Swapping side chains on a minibinder for an LmbE family deacetylase

The target is an LmbE family N-acetylglucosaminyl deacetylase from Actinomycetota: MAGRAGVTHAKGRWGGAVSSGQKPVAEDARVTDVSVPVGNPRPDDEIERVLAIVAHPDDIDFGGAGTVAKWTRAGIEVSYCIVTDGQAGGFEPDRDRAEMPAVRRAEQTTAAEHVGVHDLHFLGYEDGSVEPTRELIRDLVRVIRQVRPHRLLGQSPERNWSRLPVSHPDHMATAEATVRAFYPAAGNPYAFPELEADGLKAWDVGELWMMEHPERNHYVDITDVYDAKLAALMSHASQHQNPDGLPTMIQGWMRENAATAGFPEGHLAEPFTVIRLR

The starting binder has 94 residues: SFWRFLVRLFDLLAKLFGGDERAGEKAMQFLMNLDRHHPRAFNPLISDEELEEIARRAAREVNEERRERGEIVSDDDIIDADDAVEAARRRYGR

Predicted complex (target, then binder):
């Protein structure tokens, strides 16, 4: 019965102690084995290095730039791995497509500087054609073993069926490859013996933070780093025809996240799904 | 990415809703309404007719919410349904 889920559909792990009028899952405490667990990330002062892995330039900035800024200001070293150059981005037919990889890399590099990130890895895969191949997973494992992160930040492999377009195929493929690299491949010396032979020794990453997963279990208050997030987003000039509206859109979304998390009114938050293996 | 799509759609909405600070607030509330109540608006295979109906419905719903919050003081505070439909028609750069 692998496919799945739910204390109430396949599981009777809790006995029938619940009577009418109250459910055993009022806040769904009983469903940790069929849904995402309660978020329990390690404290930031126990974290030395983080690696973020995403499909396209700007993905990190929309999903987690505020959180990254908080990490780097706390002394955590954060590295980025961007799988494609986002060269299929934009709808302007007269844009010179041969120049887009260099433009997008420069924009991402500038965005990263605004949040204290200086180590970027661009894998050069083709935008729109990402698959979770052995080759992609090996490239991700290579970067993981080079960086030796305690925490990965990635995208969600969980398809959002109610809003299918948010589950872009490149995001799904990158997220799947990231999860396979996170567990079991990066920590298994036999998964990619060619990497071991090159001196890149197996490395266990303790936790995975996913952006855009439909079931959020952790929120980061980014109110005092919002200006850094906005500066990072504004660095992607090739992707905005009219950037004047961007602050309003982002604040609205981040304010709703903060309200959902129960943060004080006027605060801004980024949501995550955190999976801790150790 | 979907975020880039949302940014582009927001810019279109804000421009069509008047291009000022008030238009940005209307655009944000309209997008949030689509996300919460009309996720079929983000289905790339939706017919133009269904999308236009959704856009008009979303505009009415947001205007009612703005009215309940006391945010409508003049006609400039109202989302024009024809502007919402035009933004929907151009959501993929058409």
């Amino acid at each position: 019965m692998a496919g799945r889920a739910g204390v109430t559909h396949a599981k009777g792990r809790w006995g029938g102690a619940v009577s009418s009028g109250q459910k055993p899952v009022a806040e769904d405490a009983r469903v940790t084995d069929v849904s995402v667990p309660v978020g329990n990330p390690r404290p930031d002062d126990e974290i030395e290095r983080v690696l973020a892995i995403v499909a396209h330039p700007d993905d990190i900035d929309f999903g987690g730039a505020g959180t990254v800024a908080k990490w780097t200001r706390a002394g955590i070293e954060v590295s980025y791995c961007i799988v494609t150059d986002g060269q299929a981005g934009g709808f302007e037919p007269d844009r010179d497509r041969a120049e887009m990889p260099a433009v997008r890399r420069a924009e991402q590099t500038t965005a990263a500087e605004h949040v204290g990130v200086h180590d970027l890895h661009f894998l050069g895969y083709e935008d729109g054609s990402v698959e979770p191949t052995r080759e992609l997973i090996r490239d991700l494992v290579r970067v993981i073993r080079q960086v030796r992160p305690h925490r990965l930040l990635g995208q969600s492999p969980e398809r959002n069926w109610s809003r299918l377009p948010v589950s872009h195929p490149d995001h799904m493929a990158t997220a799947e490859a990231t999860v396979r690299a996170f567990y079991p491949a990066a920590g298994n010396p036999y998964a990619f013996p060619e990497l071991e032979a090159d001196g890149l020794k197996a490395w266990d990453v303790g936790e995975l933070w996913m952006m855009e997963h439909p079931e959020r279990n952790h929120y980061v208050d980014i109110t005092d780093v919002y200006d850094a997030k906005l500066a990072a987003l504004m660095s992607h000039a090739s992707q905005h025809q009219n950037p004047d509206g961007l602050p309003t859109m982002i604040q609205g979304w981040m304010r709703e996240n903060a309200a959902t998390a129960g943060f004080p009114e006027g605060h801004l938050a980024e949501p995550f799904t955190v999976i801790r293996l150790r | 990415s979907f975020w880039r799509f949302l940014v582009r759609l927001f810019d279109l909405l804000a421009k069509l809703f008047g291009g000022d600070e008030r238009a940005g607030e209307k655009a944000m509330q309209f997008l949030m309404n689509l996300d919460r109540h009309h996720p079929r608006a983000f289905n790339p295979l939706i017919s133009d007719e269904e999308l236009e109906e959704i856009a008009r419905r979303a505009a009415r719903e947001v205007n009612e919410e703005r009215r309940e919050r006391g945010e409508i003081v003049s006609d400039d505070d109202i989302i024009d349904a024809d502007d919402a439909v035009e933004a929907a028609r151009r959501r993929y750069g058409r």

The site centers on a target helix carrying M249, W253 and E256, with F62, P165 and the loop residues D58 and R163 nearby. The binder meets it mainly with its first two helices. Every structure and binding effect here is computed, not measured. Each mutant is made from the best design so far and compared with it.

Does M to D at position 28 impair binding? Prediction: yes, severely. M28, on the binder's second helix, lies against target T248, M249, G252 and W253. With aspartate, no reliable bound arrangement emerges, probably because a short, charged side chain suits this largely nonpolar patch poorly.

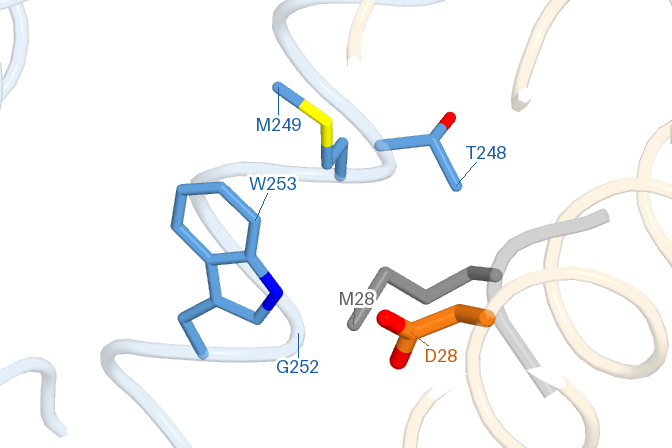
M to D at position 28 beside target T248, M249, G252 and W253, with the old side chain gray, the new one orange and target residues blue. Dashes in these pictures mark polar contacts in a single prediction; a bond that most other predictions lack is treated as absent in the text.

What's the verdict on F to A at position 10, D to G at 35 and P to L at 39? Prediction: unfavorable, with much weaker binding. Binder F10 covers target G245, T248 and M249, binder D35 forms a salt bridge with target R163, and binder P39 touches target S162. The mutant has no convincing placement, and the blame cannot be pinned on one swap.

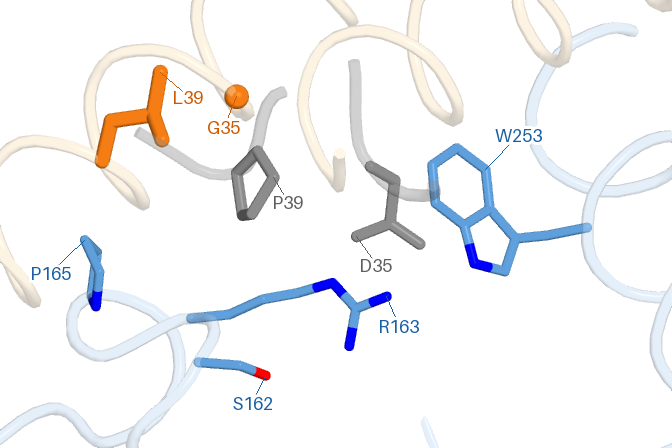
D to G at 35 and P to L at 39, overlaid on the earlier pose near target S162, R163, P165 and W253.

What happens if we go with R to Q at position 36? Prediction: binding gets far weaker. The binder's arginine makes a salt bridge with target E256. Glutamine is polar but uncharged, and this mutant finds no dependable position, suggesting that the charge pair helps anchor the second helix.

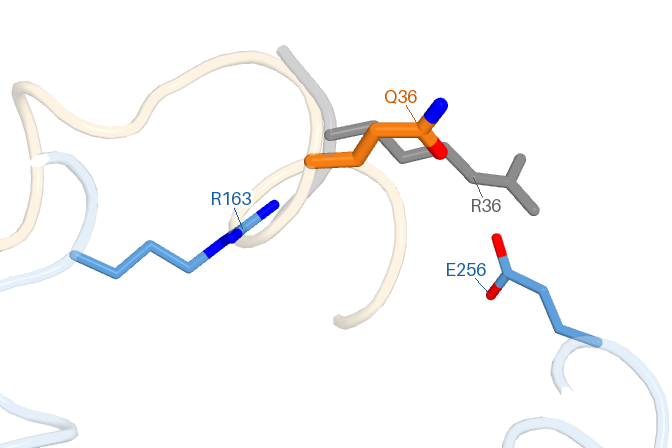
R to Q at 36, overlaid on the earlier pose near target R163 and E256.

Up, down or flat: how does M to L at position 32 affect binding? Prediction: up, by a lot. Both side chains rest on target W253 and E256, so the local contacts don't explain the gain, though the less flexible leucine may fit more snugly. Elsewhere, binder R4 gains contact with target F62, hydrogen bonds to target H240 and eases away from the like charge of target R104. L32 is carried forward.

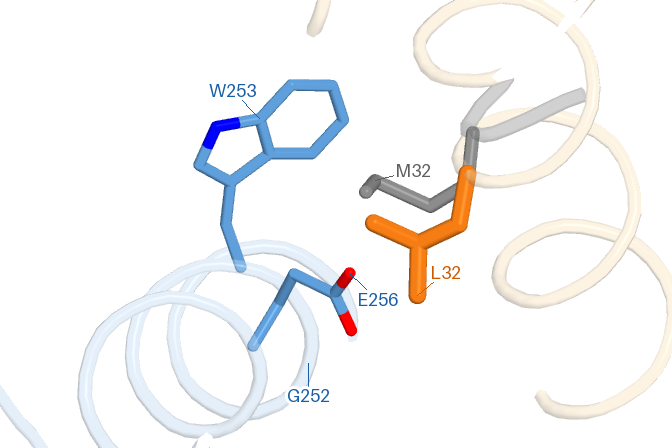
M to L at 32 beside target G252, W253 and E256.

True or false: D to S at position 35 changes binding very little. Prediction: true. Serine trades aspartate's salt bridge and backbone hydrogen bond with target R163 for a simple hydrogen bond, and still touches target W253. A negative charge seems optional here. The binder keeps D35 for now.

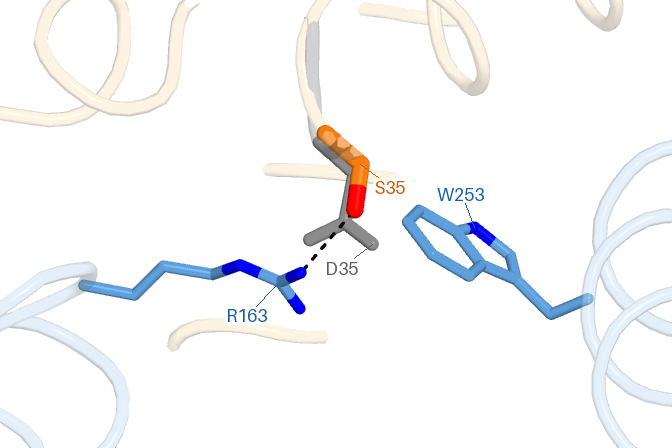
D to S at 35 beside target R163 and W253.

Does G to Y at position 24 hurt binding? Prediction: yes, binding is impaired. Glycine makes no lasting contact, while tyrosine reaches from the second helix to target D244, G245 and T248. But the binder shifts, its W3 leaves target M249, and its R4 loses the salt bridge with target D58. Those losses may outweigh the added surface.

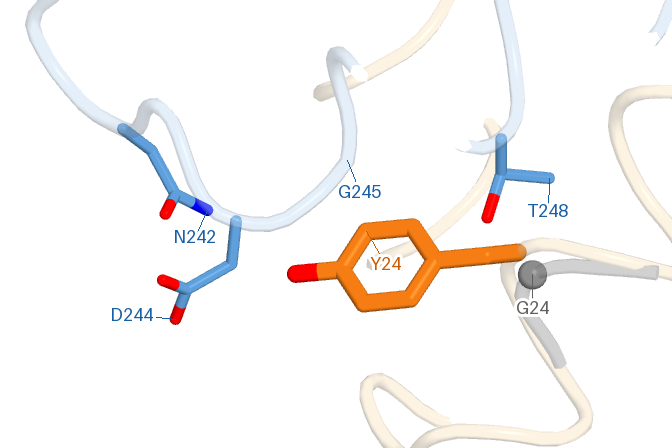
G to Y at 24 beside target N242, D244, G245 and T248.

What's the verdict on L to F at position 31? Prediction: strongly unfavorable. Phenylalanine touches target W253 just as leucine does, but binder W3 again loses target M249, and binder R4 loses target D58 and F62. The larger ring perhaps crowds the interface and unsettles the first helix.

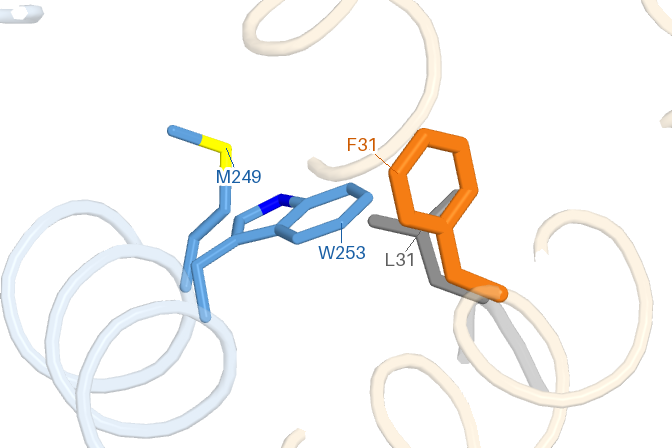
L to F at 31 beside target M249 and W253.

What happens with D to N at position 35? Prediction: binding improves. Asparagine keeps the backbone hydrogen bond with target R163 and the contact with target W253, and replaces the salt bridge with another hydrogen bond. A neutral group of aspartate's size may be easier to shelter beside a tryptophan. N35 joins L32 in the best design so far.

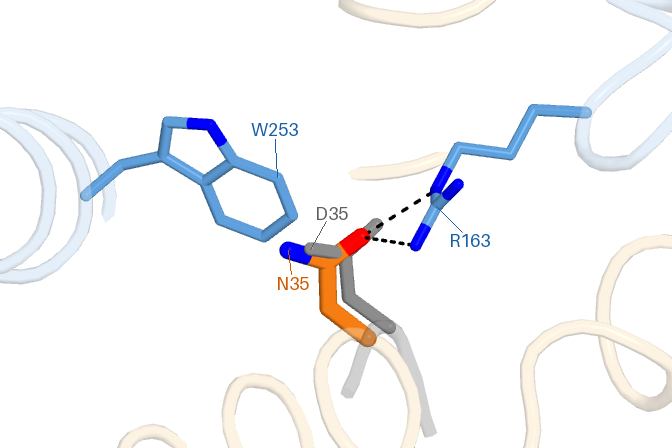
D to N at 35 beside target R163 and W253.

Up, down or flat for N to E at position 35? Prediction: down. Glutamate restores a salt bridge with target R163, but asparagine's hydrogen bonds go, and binder L31 loses target M249 and W253. Taken with aspartate and serine, this suggests that a short polar side chain matters more here than charge.

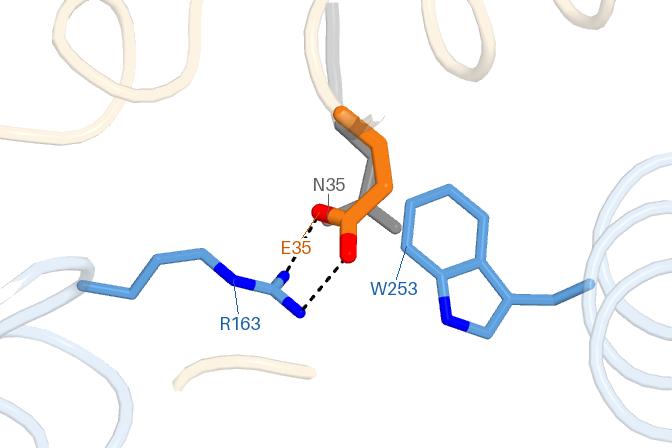
N to E at 35 beside target R163 and W253.

True or false: R to L at position 36 makes little difference. Prediction: false; binding deteriorates sharply. Leucine still touches target E256 but cannot form arginine's salt bridge, and binder L31 slips off target M249. Polar and nonpolar neutral replacements both fare badly, which points to the positive charge.

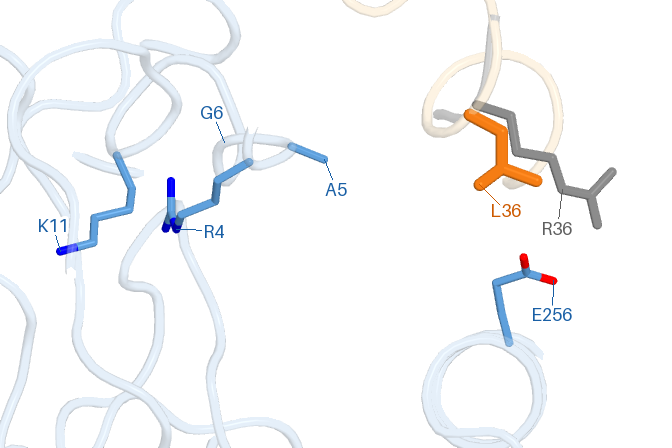
R to L at 36 with target E256 and the target's own R4, A5, G6 and K11.

Do D to N at position 11, G to Y at 24 and E to D at 49 impair binding? Prediction: yes, greatly. Beforehand, binder D11 only grazes target N242 and G245, and binder G24 and E49 have no regular partners. Yet the mutant yields no trustworthy complex. Such sparse contacts don't explain the loss.

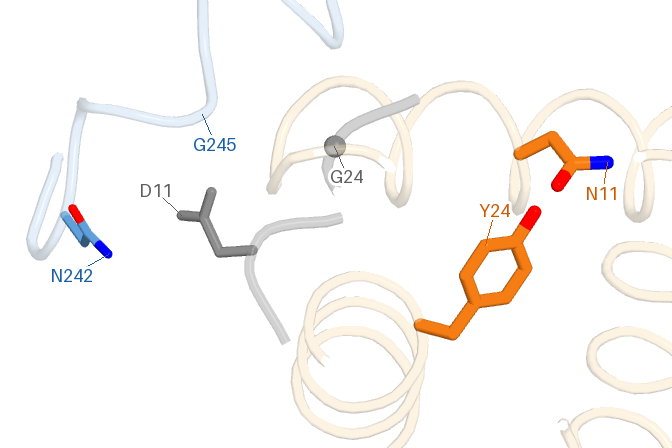
D to N at 11 and G to Y at 24, overlaid on the earlier pose near target N242 and G245.

What's the verdict on R to Q at position 4, V to E at 7 and K to A at 15, all in the first helix? Prediction: unfavorable, with weaker binding. Binder Q4 hydrogen bonds to target Q239, giving up arginine's attraction to target D58 and its repulsion from target R104. Binder E7 keeps valine's contact with target M249 but exchanges target L246 for a hydrogen bond to H240. Position 15 stays clear of the interface. The whole binder shifts, and no single swap can be held responsible.

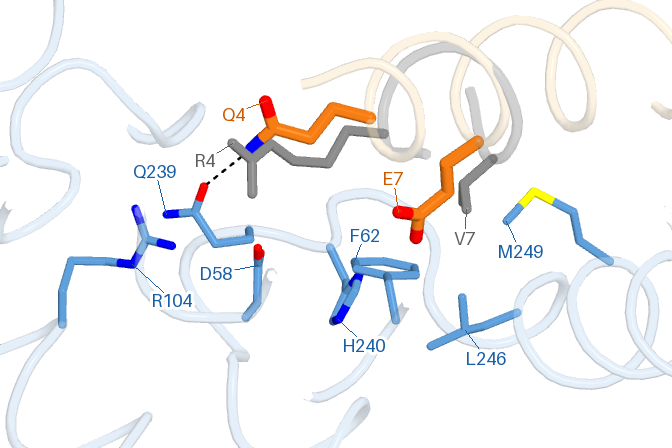
V to E at 7 and R to Q at 4 among target D58, F62, R104, Q239, H240, L246 and M249.

What happens with R to Q at position 4, G to Y at 24 and E to D at 49? Prediction: binding improves. Binder Q4 replaces the salt bridge to target D58 with a hydrogen bond and avoids the clash of charges with target R104. Binder Y24 adds contact with target D244, G245 and T248, while position 49, on the third helix, remains out of reach. Glutamine may accommodate the shift that tyrosine caused earlier, but the credit belongs to the combination. All three swaps are carried forward.

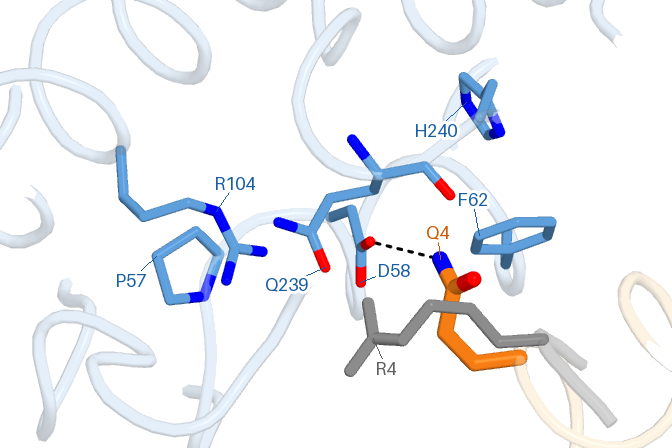
R to Q at 4 among target P57, D58, F62, R104, Q239 and H240.

Up, down or flat for V to E at position 7? Prediction: flat. Valine touches target F62 and M249; glutamate keeps M249 and trades F62 for a hydrogen bond to target H240. Binder Q4 loses its bond to target D58, while binder M28 regains target M249 and W253. Gains and losses seem to cancel, and V7 stays.

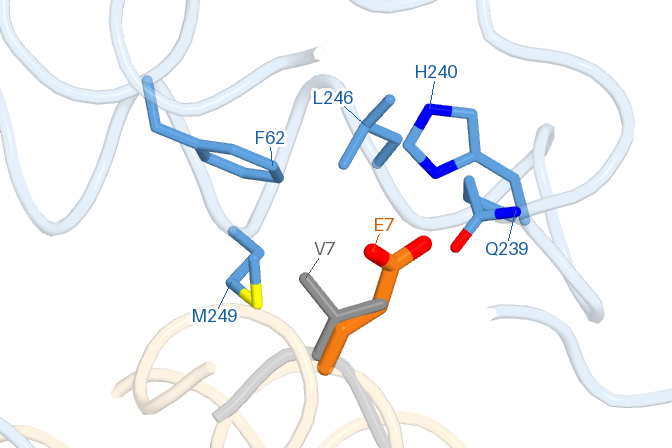
V to E at 7 among target F62, Q239, H240, L246 and M249.

The best design overall carries Q4, Y24, L32, N35 and D49. Its modelled interface is confident, and it is predicted to bind far better than the start: SFWQFLVRLFDLLAKLFGGDERAYEKAMQFLLNLNRHHPRAFNPLISDDELEEIARRAAREVNEERRERGEIVSDDDIIDADDAVEAARRRYGR

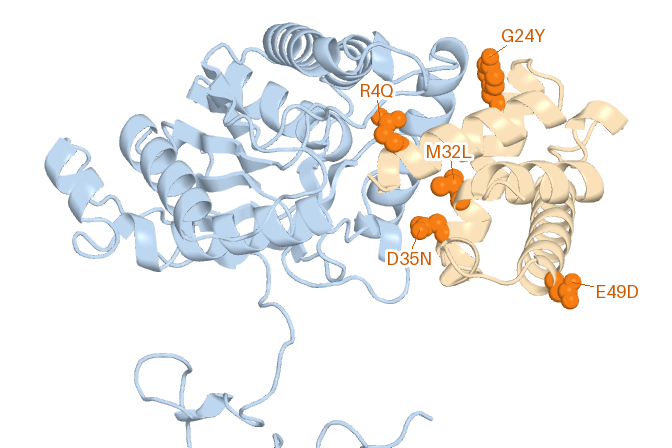
The final complex, with the target pale blue, the binder pale orange and the changed side chains as orange spheres.

The predictions favor a nonpolar surface against target M249, W253 and their neighbors. Binder W3, L6, F10, M28, L31 and L32 supply it, with F2 on target P165 and V166, although several of these were never varied alone. Leucine is preferred to methionine at 32 and to phenylalanine at 31, and aspartate is one to avoid at 28. Position 7 tolerates valine or glutamate.

Around that core, the predictions favor arginine at binder position 36 to pair with target E256, and a short polar side chain at 35 for target R163, with asparagine ahead of aspartate, serine and the longer glutamate. Tyrosine at 24 is favored only together with Q4 and D49, so added bulk there needs checking against how the first helix sits.